Target, an actinomycete peptide-methionine (R)-S-oxide reductase: MNTTTSGVYRCRACNADLFRSDAKFDSHCGWPSFYQPSDRDNVILREDRGLGTIRTEVLCGTCGSHLGHVFDDAPQTPTGDRYCINSVSLMLDGQD

Starting nanobody: EVQLVESGGGLVQAGGSLRLSCVASGIIISNYNMAWYRQPPGNERDWVATIRSGSTFYADSVKGRFTVSRDNAKNTLYLQMNSLEPEDTATYYCWDINNFIWGQGTLVTVSS

Predicted starting complex, target first:
Amino acid sequence: MNTTTSGVYRCRACNADLFRSDAKFDSHCGWPSFYQPSDRDNVILREDRGLGTIRTEVLCGTCGSHLGHVFDDAPQTPTGDRYCINSVSLMLDGQD
Amino acid sequence: EVQLVESGGGLVQAGGSLRLSCVASGIIISNYNMAWYRQPPGNERDWVATIRSGSTFYADSVKGRFTVSRDNAKNTLYLQMNSLEPEDTATYYCWDINNFIWGQGTLVTVSS
């Protein structure tokens, strides 16, 4: 029978705990999407006003690496949030 | 205005030790995630260590040799560097992750 290690998604740069697999959902674009971090203190949010738009950037709370952005456009989730995270910034615990 | 000022860099022989300091003004460093980064000559900045929420975190390359700490009474972040190796040669920067404030850097040169 298959076993999937229930996963903690970690920062590829510093190995910090960032997201859990049970918060992951399909946002229909193939990007890892999460409705919350593993602990709200594990990420830092800051306003990104680049190019005339306002987005909320998500940084690793430990090393400050850019991870992606969070949007409040996922009402189907428990939090209403969509953390759209660059897959190259993450590492699933127990995978290469 | 917020400033971070690093000091304590210099020339040291391999196997030696140095302690870097980062004196903050305009913020209370105990409220924020504070990090050390380093930039080896001709390379990009690399994360070294972070102190946050009473916990410390280290890059694999420095674990067991470097210790990050802070003295809240002096509003100062420290990096104790032991068992230094030539590959530790870099400009070391203090960074307030929450407020996006970098120091000017302090150069550490480790000779063989």

The site centers on a target loop running from Gly61 to Ser65, flanked by Cys14, helical Asp41 and Asn42, and strand residues Ile44, Arg46, Leu59 and Cys60. All three nanobody CDRs meet it, while framework Trp47 packs on target Cys14, Thr62 and Cys63, and Tyr37 hydrogen-bonds to the target Cys63 backbone. Numbering is sequential along each chain, and residues not labeled as the target's belong to the binder. All structures and binding outcomes here are computed predictions rather than measurements.

## Mutant 1: R52Y+N98K

In CDR2, Arg52 hydrogen-bonds to target Asn42 and Thr62, while CDR3 Asn98 grazes target Ile44. The mutant underperforms the starting design in silico by a wide margin. No reliable pose emerges, possibly because tyrosine cannot reproduce arginine's several hydrogen-bond donors.

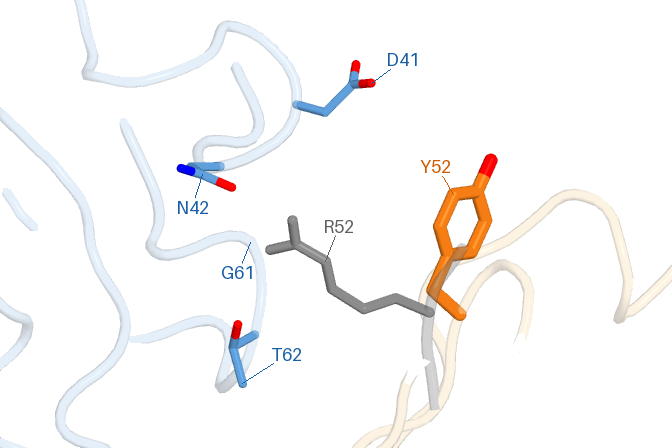
R52Y overlaid on the earlier pose near target Asp41, Asn42 and Thr62, with the old side chain gray, the new orange and the target blue. These views use one predicted model apiece and draw its polar contacts as dashes; the text follows the consensus of the predictions, so the two can differ.

## Mutant 2: R52T+I97L

Arg52 is replaced alongside CDR3 Ile97, which packs against target Ile44, Cys63 and Gly64. In silico, the pair falls far below the starting design. Its placement is uncertain, but threonine probably lacks the reach for both hydrogen bonds, and leucine branches differently from isoleucine.

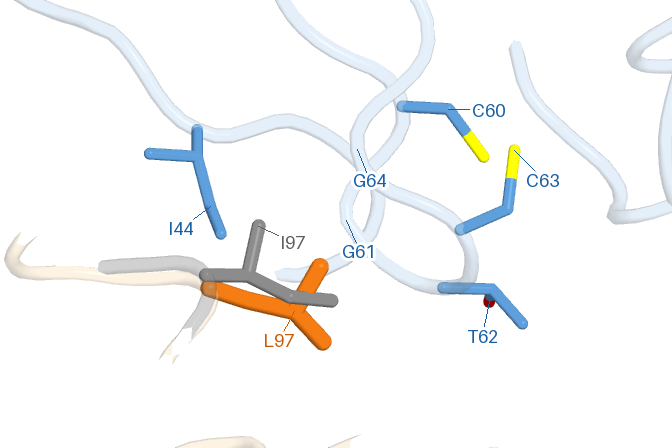
I97L overlaid on the earlier pose near target Ile44, Cys63 and Gly64.

## Mutant 3: Y32N+F57Y

CDR1 Tyr32 has no persistent target contact, and CDR2 Phe57 rests on target Thr62. This mutant outperforms the starting design in silico and becomes the current lead. Tyr57 keeps the packing and Asn32 stays off the target, so the contacts do not explain the gain.

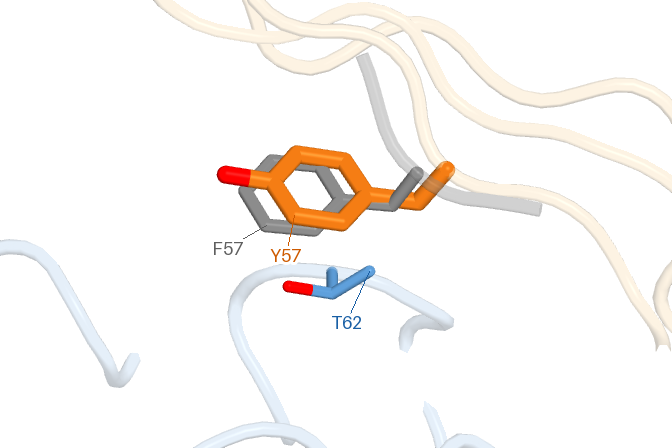
F57Y beside target Thr62.

## Mutant 4: N33H+W95L

CDR1 Asn33 packs on target Ile44 and hydrogen-bonds to the target Gly61 backbone; CDR3 Trp95 lies against target Gly64. The combination outperforms the current lead in silico and replaces it. His33 retains both interactions and adds packing on target Asp41 and Gly61, whereas Leu95 only brushes target Cys63. The imidazole may cover more surface while preserving the hydrogen bond, although neither substitution is tested alone.

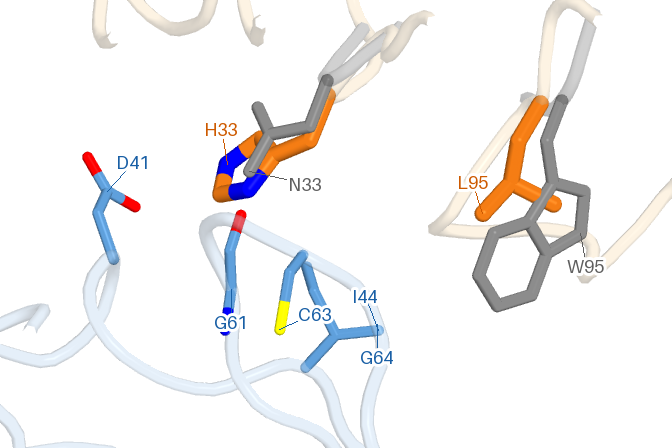
N33H+W95L with target Asp41, Ile44, Gly61, Cys63 and Gly64.

## Mutant 5: S53T+L95Y

CDR2 Ser53 lightly touches target Asp41, as Leu95 does target Cys63. The resulting mutant underperforms in silico. Neither new residue holds a steady contact, and although Phe100 gains packing on target Ile44, this apparently does not compensate.

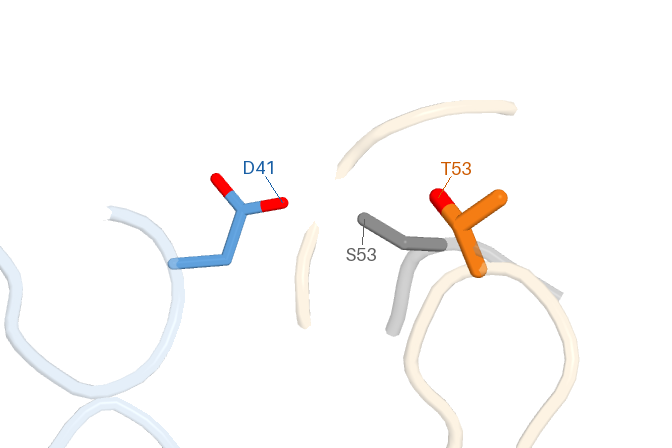
S53T beside target Asp41.

## Mutant 6: Y57V+F100W

Tyr57 covers target Thr62, and CDR3 Phe100 packs on target Arg46 and Leu59. Changing both produces a mutant that underperforms heavily in silico. Val57 still meets target Thr62, while Trp100 keeps target Arg46 but trades Leu59 for Gly64. The larger indole may fit this patch poorly, and valine offers less surface than a ring.

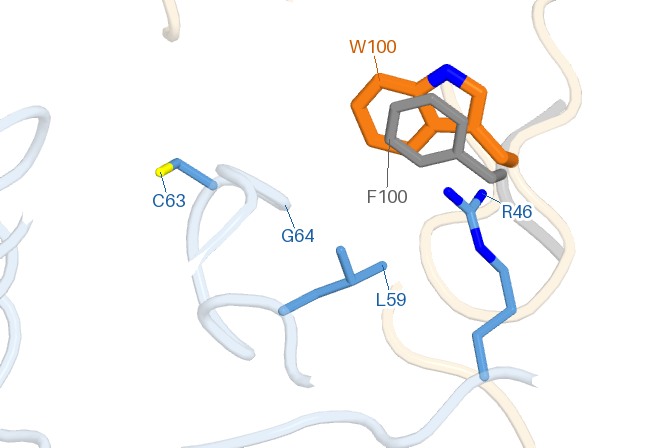
F100W with target Arg46, Leu59, Cys63 and Gly64.

## Mutant 7: T50L+R52V

CDR2 Thr50 packs on target Thr62 and hydrogen-bonds to its backbone. In the current lead, Arg52 bonds to target Asn42, Thr62 and the Asp41 backbone, and also packs on Asp41. A large in silico loss follows, with no dependable pose. Both new side chains are pure hydrocarbon and presumably leave these polar partners unsatisfied.

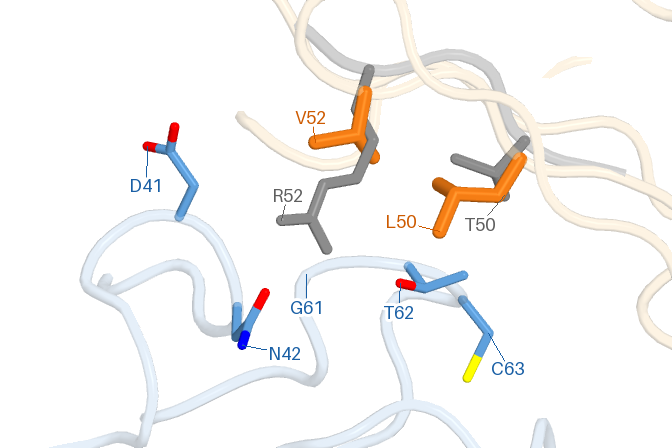
T50L+R52V overlaid on the earlier pose near target Asp41, Asn42 and Thr62.

## Mutant 8: N98L+F100I

Asn98 skims target Ile44, and Phe100 spans target Arg46 and Leu59. The mutant greatly underperforms the current lead in silico. The model cannot place it with confidence, perhaps because isoleucine lacks a flat face to lay against the arginine.

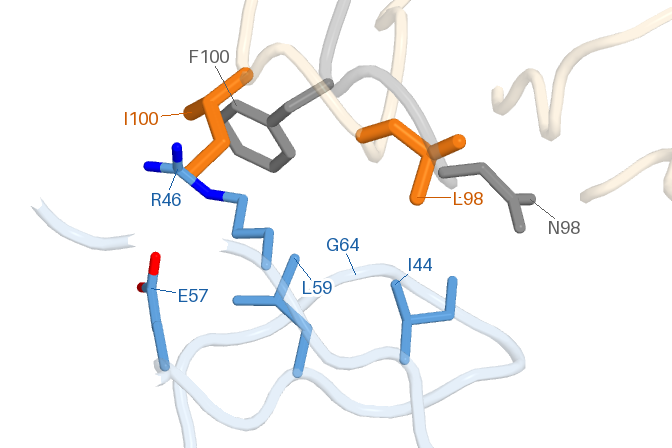
N98L+F100I with target Ile44, Arg46, Leu59 and Gly64.

## Mutant 9: L95I+F100W

Leu95 sits at the edge of target Cys63, and Phe100 lies over target Arg46 and Leu59. In silico, this pairing underperforms by a large margin. Ile95 has no steady contact, Trp100 packs only on target Gly64, and Ile97 loses that glycine. Both Trp100 mutants thus give up target Leu59, suggesting that the bigger ring settles in a different spot.

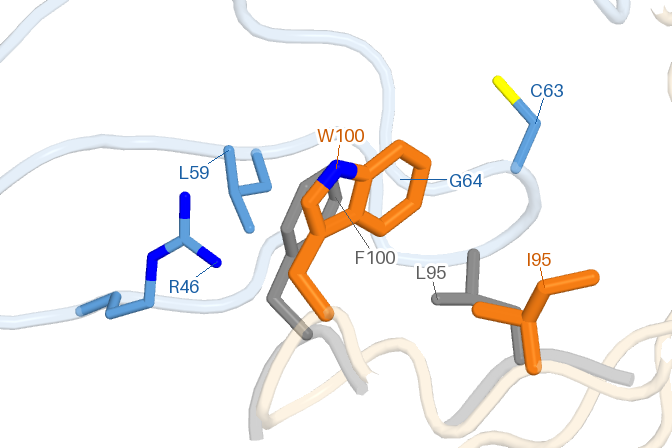
L95I+F100W with target Arg46, Leu59, Cys63 and Gly64.

## Mutant 10: H33P+R52N

His33 bonds to the target Gly61 backbone and packs on target Asp41, Ile44 and Gly61, while Arg52 links target Asp41, Asn42 and Thr62. The mutant ranks far beneath the current lead in silico and has no credible pose. Proline cannot donate a hydrogen bond, and asparagine is probably too short to stand in for arginine.

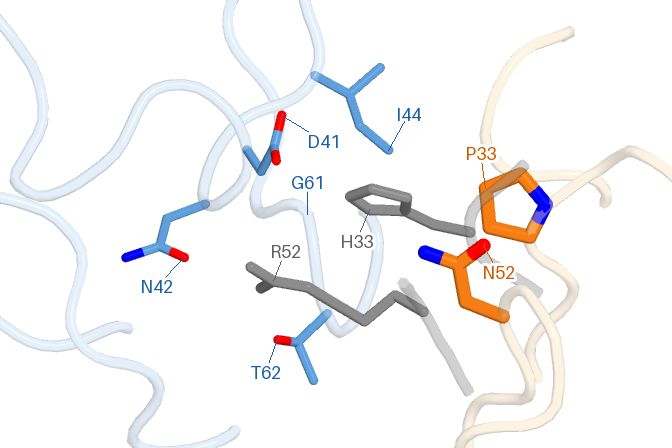
H33P+R52N with target Asp41, Asn42, Ile44, Gly61 and Thr62.

## Mutant 11: A35D+S53G

Ala35 and Ser53 make only glancing contacts, with target Thr62 and Asp41 respectively. The substitutions underperform severely in silico, leaving the pose unresolved. Aspartate may bury a charge beside the target loop, and glycine may loosen CDR2.

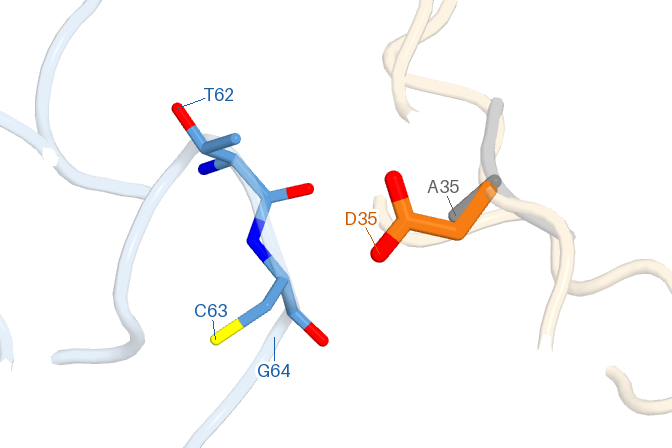
A35D overlaid on the earlier pose near target Thr62, Cys63 and Gly64.

## Mutant 12: T50F+F100M

Thr50 holds the backbone of target Thr62, and Phe100 contacts target Arg46 and Leu59. This mutant substantially underperforms in silico, without a trustworthy pose. Like leucine, phenylalanine at position 50 adds bulk and removes the hydroxyl, while flexible methionine may be a poor replacement for a ring.

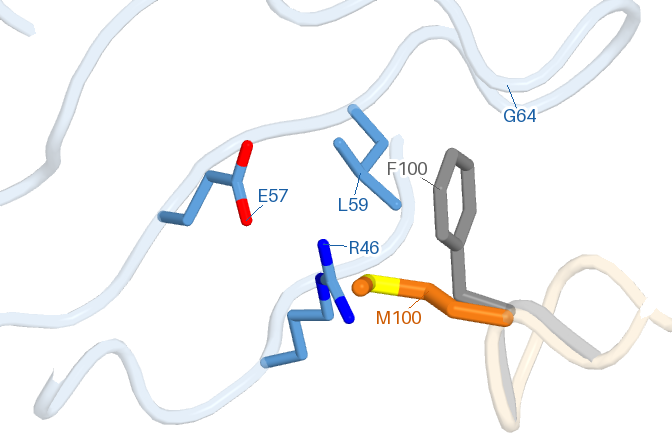
F100M overlaid on the earlier pose near target Arg46, Leu59 and Gly64.

## Mutant 13: A35G+I97V

Ala35 borders target Thr62, and Ile97 fits against target Ile44, Cys63 and Gly64. In silico performance drops steeply, and the binding mode is uncertain. Each substitution removes one carbon, which could leave gaps in closely fitted packing.

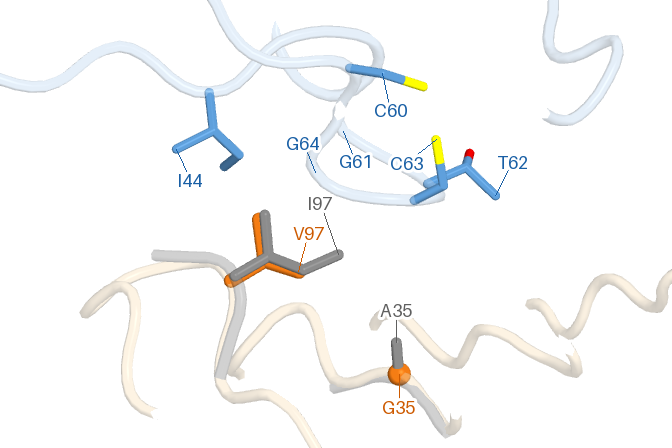
A35G+I97V overlaid on the earlier pose near target Ile44, Thr62, Cys63 and Gly64.

## Mutant 14: S53I+L95H

Ser53 and Leu95 lie just within reach of target Asp41 and Cys63 respectively. The mutant underperforms sharply in silico and yields no convincing pose. Such light original contacts do not account for a loss of this size.

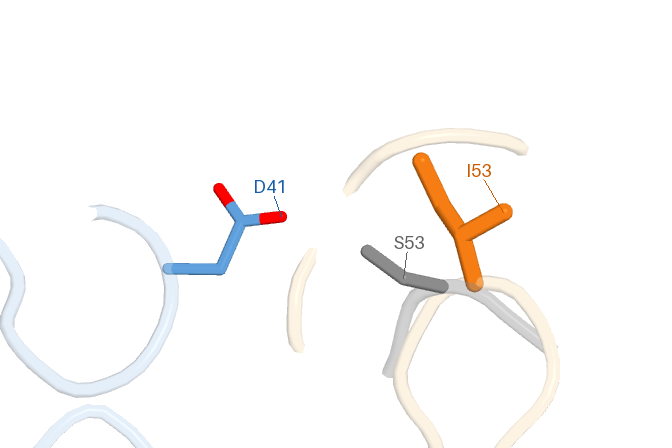
S53I beside target Asp41.

## Mutant 15: N32Y+S53G

Asn32, which makes no steady contact, reverts to tyrosine, and Ser53 beside target Asp41 loses its side chain. The result is far poorer in silico than the current lead. Neither new residue engages the target, and Ile97 loses its packing on target Gly64, which hints at an indirect effect on loop position.

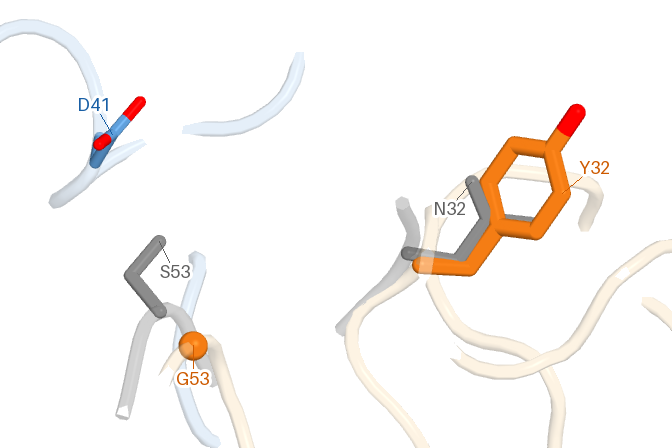
N32Y+S53G with target Asp41.

## Mutant 16: A35V+L95E

Ala35 grazes target Thr62, and Leu95 grazes target Cys63. Together the substitutions underperform strongly in silico. Val35 keeps a faint contact, Glu95 holds none, and Ile97 shifts from target Cys63 to Gly61. Added bulk or charge may disturb how CDR3 sits on the loop.

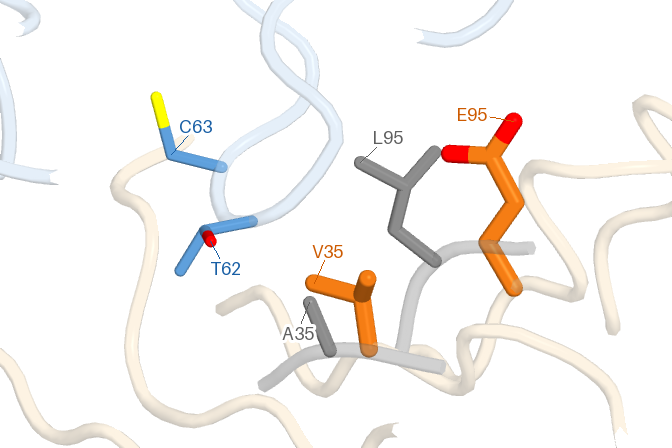
A35V+L95E with target Thr62 and Cys63.

## Mutant 17: S53D+N98S

Ser53 and Asn98 lightly contact target Asp41 and Ile44 respectively. The mutant underperforms the current lead in silico. Ser98 keeps its marginal contact, while Asp53 puts a negative charge close to target Asp41. Repulsion plausibly contributes, though it cannot explain the losses in mutants with neutral residues here.

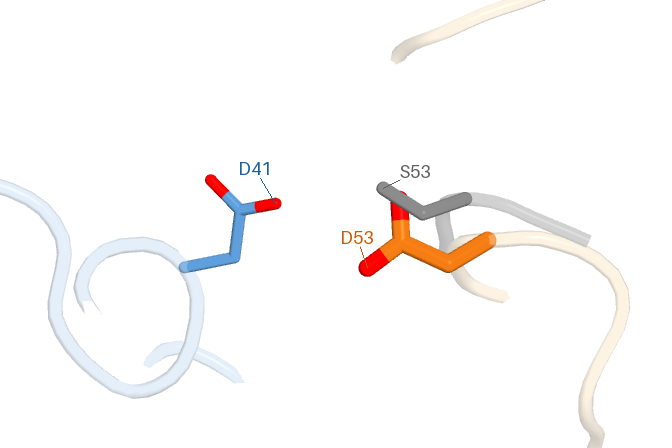
S53D beside target Asp41.

## Mutant 18: I28T+F100Y

CDR1 Ile28 has no lasting target contact, and Phe100 packs on target Arg46 and Leu59. This mutant outperforms the current lead in silico and takes its place. Thr28 stays clear of the target, and Tyr100 retains both packing partners. The six-membered ring seems to preserve the fit, but no new contact at either position explains the improvement.

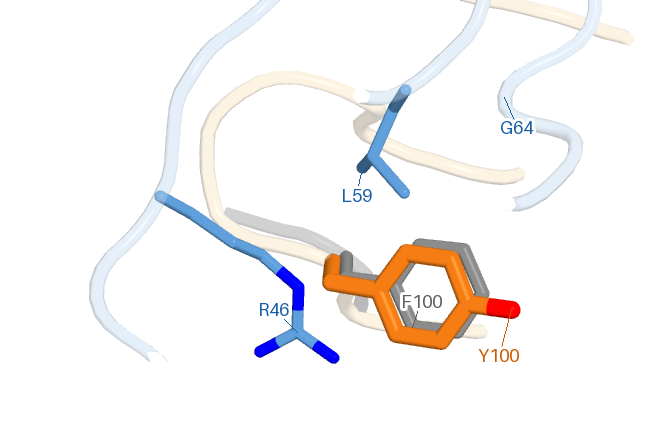
F100Y with target Arg46, Leu59 and Gly64.

## Final design and site preferences

The best design carries I28T+Y32N+N33H+F57Y+W95L+F100Y. It far outperforms the starting nanobody in silico, and its interface is confidently predicted.

Final sequence: EVQLVESGGGLVQAGGSLRLSCVASGITISNNHMAWYRQPPGNERDWVATIRSGSTYYADSVKGRFTVSRDNAKNTLYLQMNSLEPEDTATYYCLDINNYIWGQGTLVTVSS

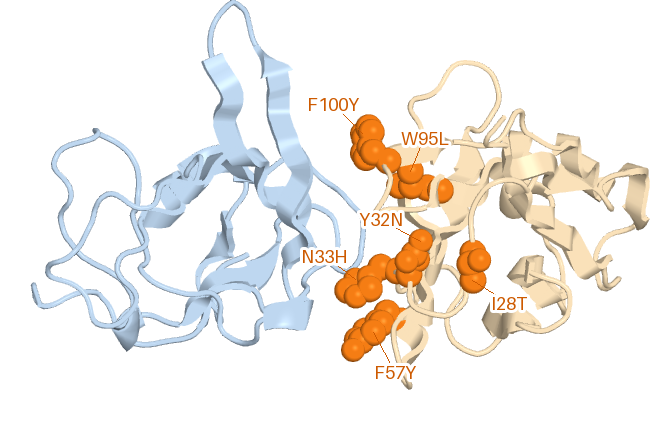
The final complex, with the target pale blue, the binder pale orange and side chains that differ from the start as orange spheres.

The predictions favor a binder that hydrogen-bonds to the target loop's backbone and packs closely around it. His33, Thr50 and Tyr37 bond to the backbone of target Gly61, Thr62 and Cys63 respectively, and the long, multi-donor Arg52 ties together target Asp41, Asn42 and Thr62. Branched, hydrophobic Ile97 covers target Ile44 and Thr62 through Gly64, with Trp47 on target Cys14, Thr62 and Cys63. Tyrosine suits position 57, against target Thr62, and a six-membered aromatic ring suits position 100, against target Arg46 and Leu59.

Because every mutant pairs two substitutions, these preferences are inferences, and Tyr37 and Trp47 are never varied. With that caveat, the predictions favor keeping Ala35, Ser53, Leu95 and Asn98 despite their light contacts. They disfavor replacing Arg52, putting hydrophobic bulk at position 50, reshaping Ile97, placing tryptophan or a nonaromatic residue at position 100, and introducing acids beside target Asp41 or the central loop.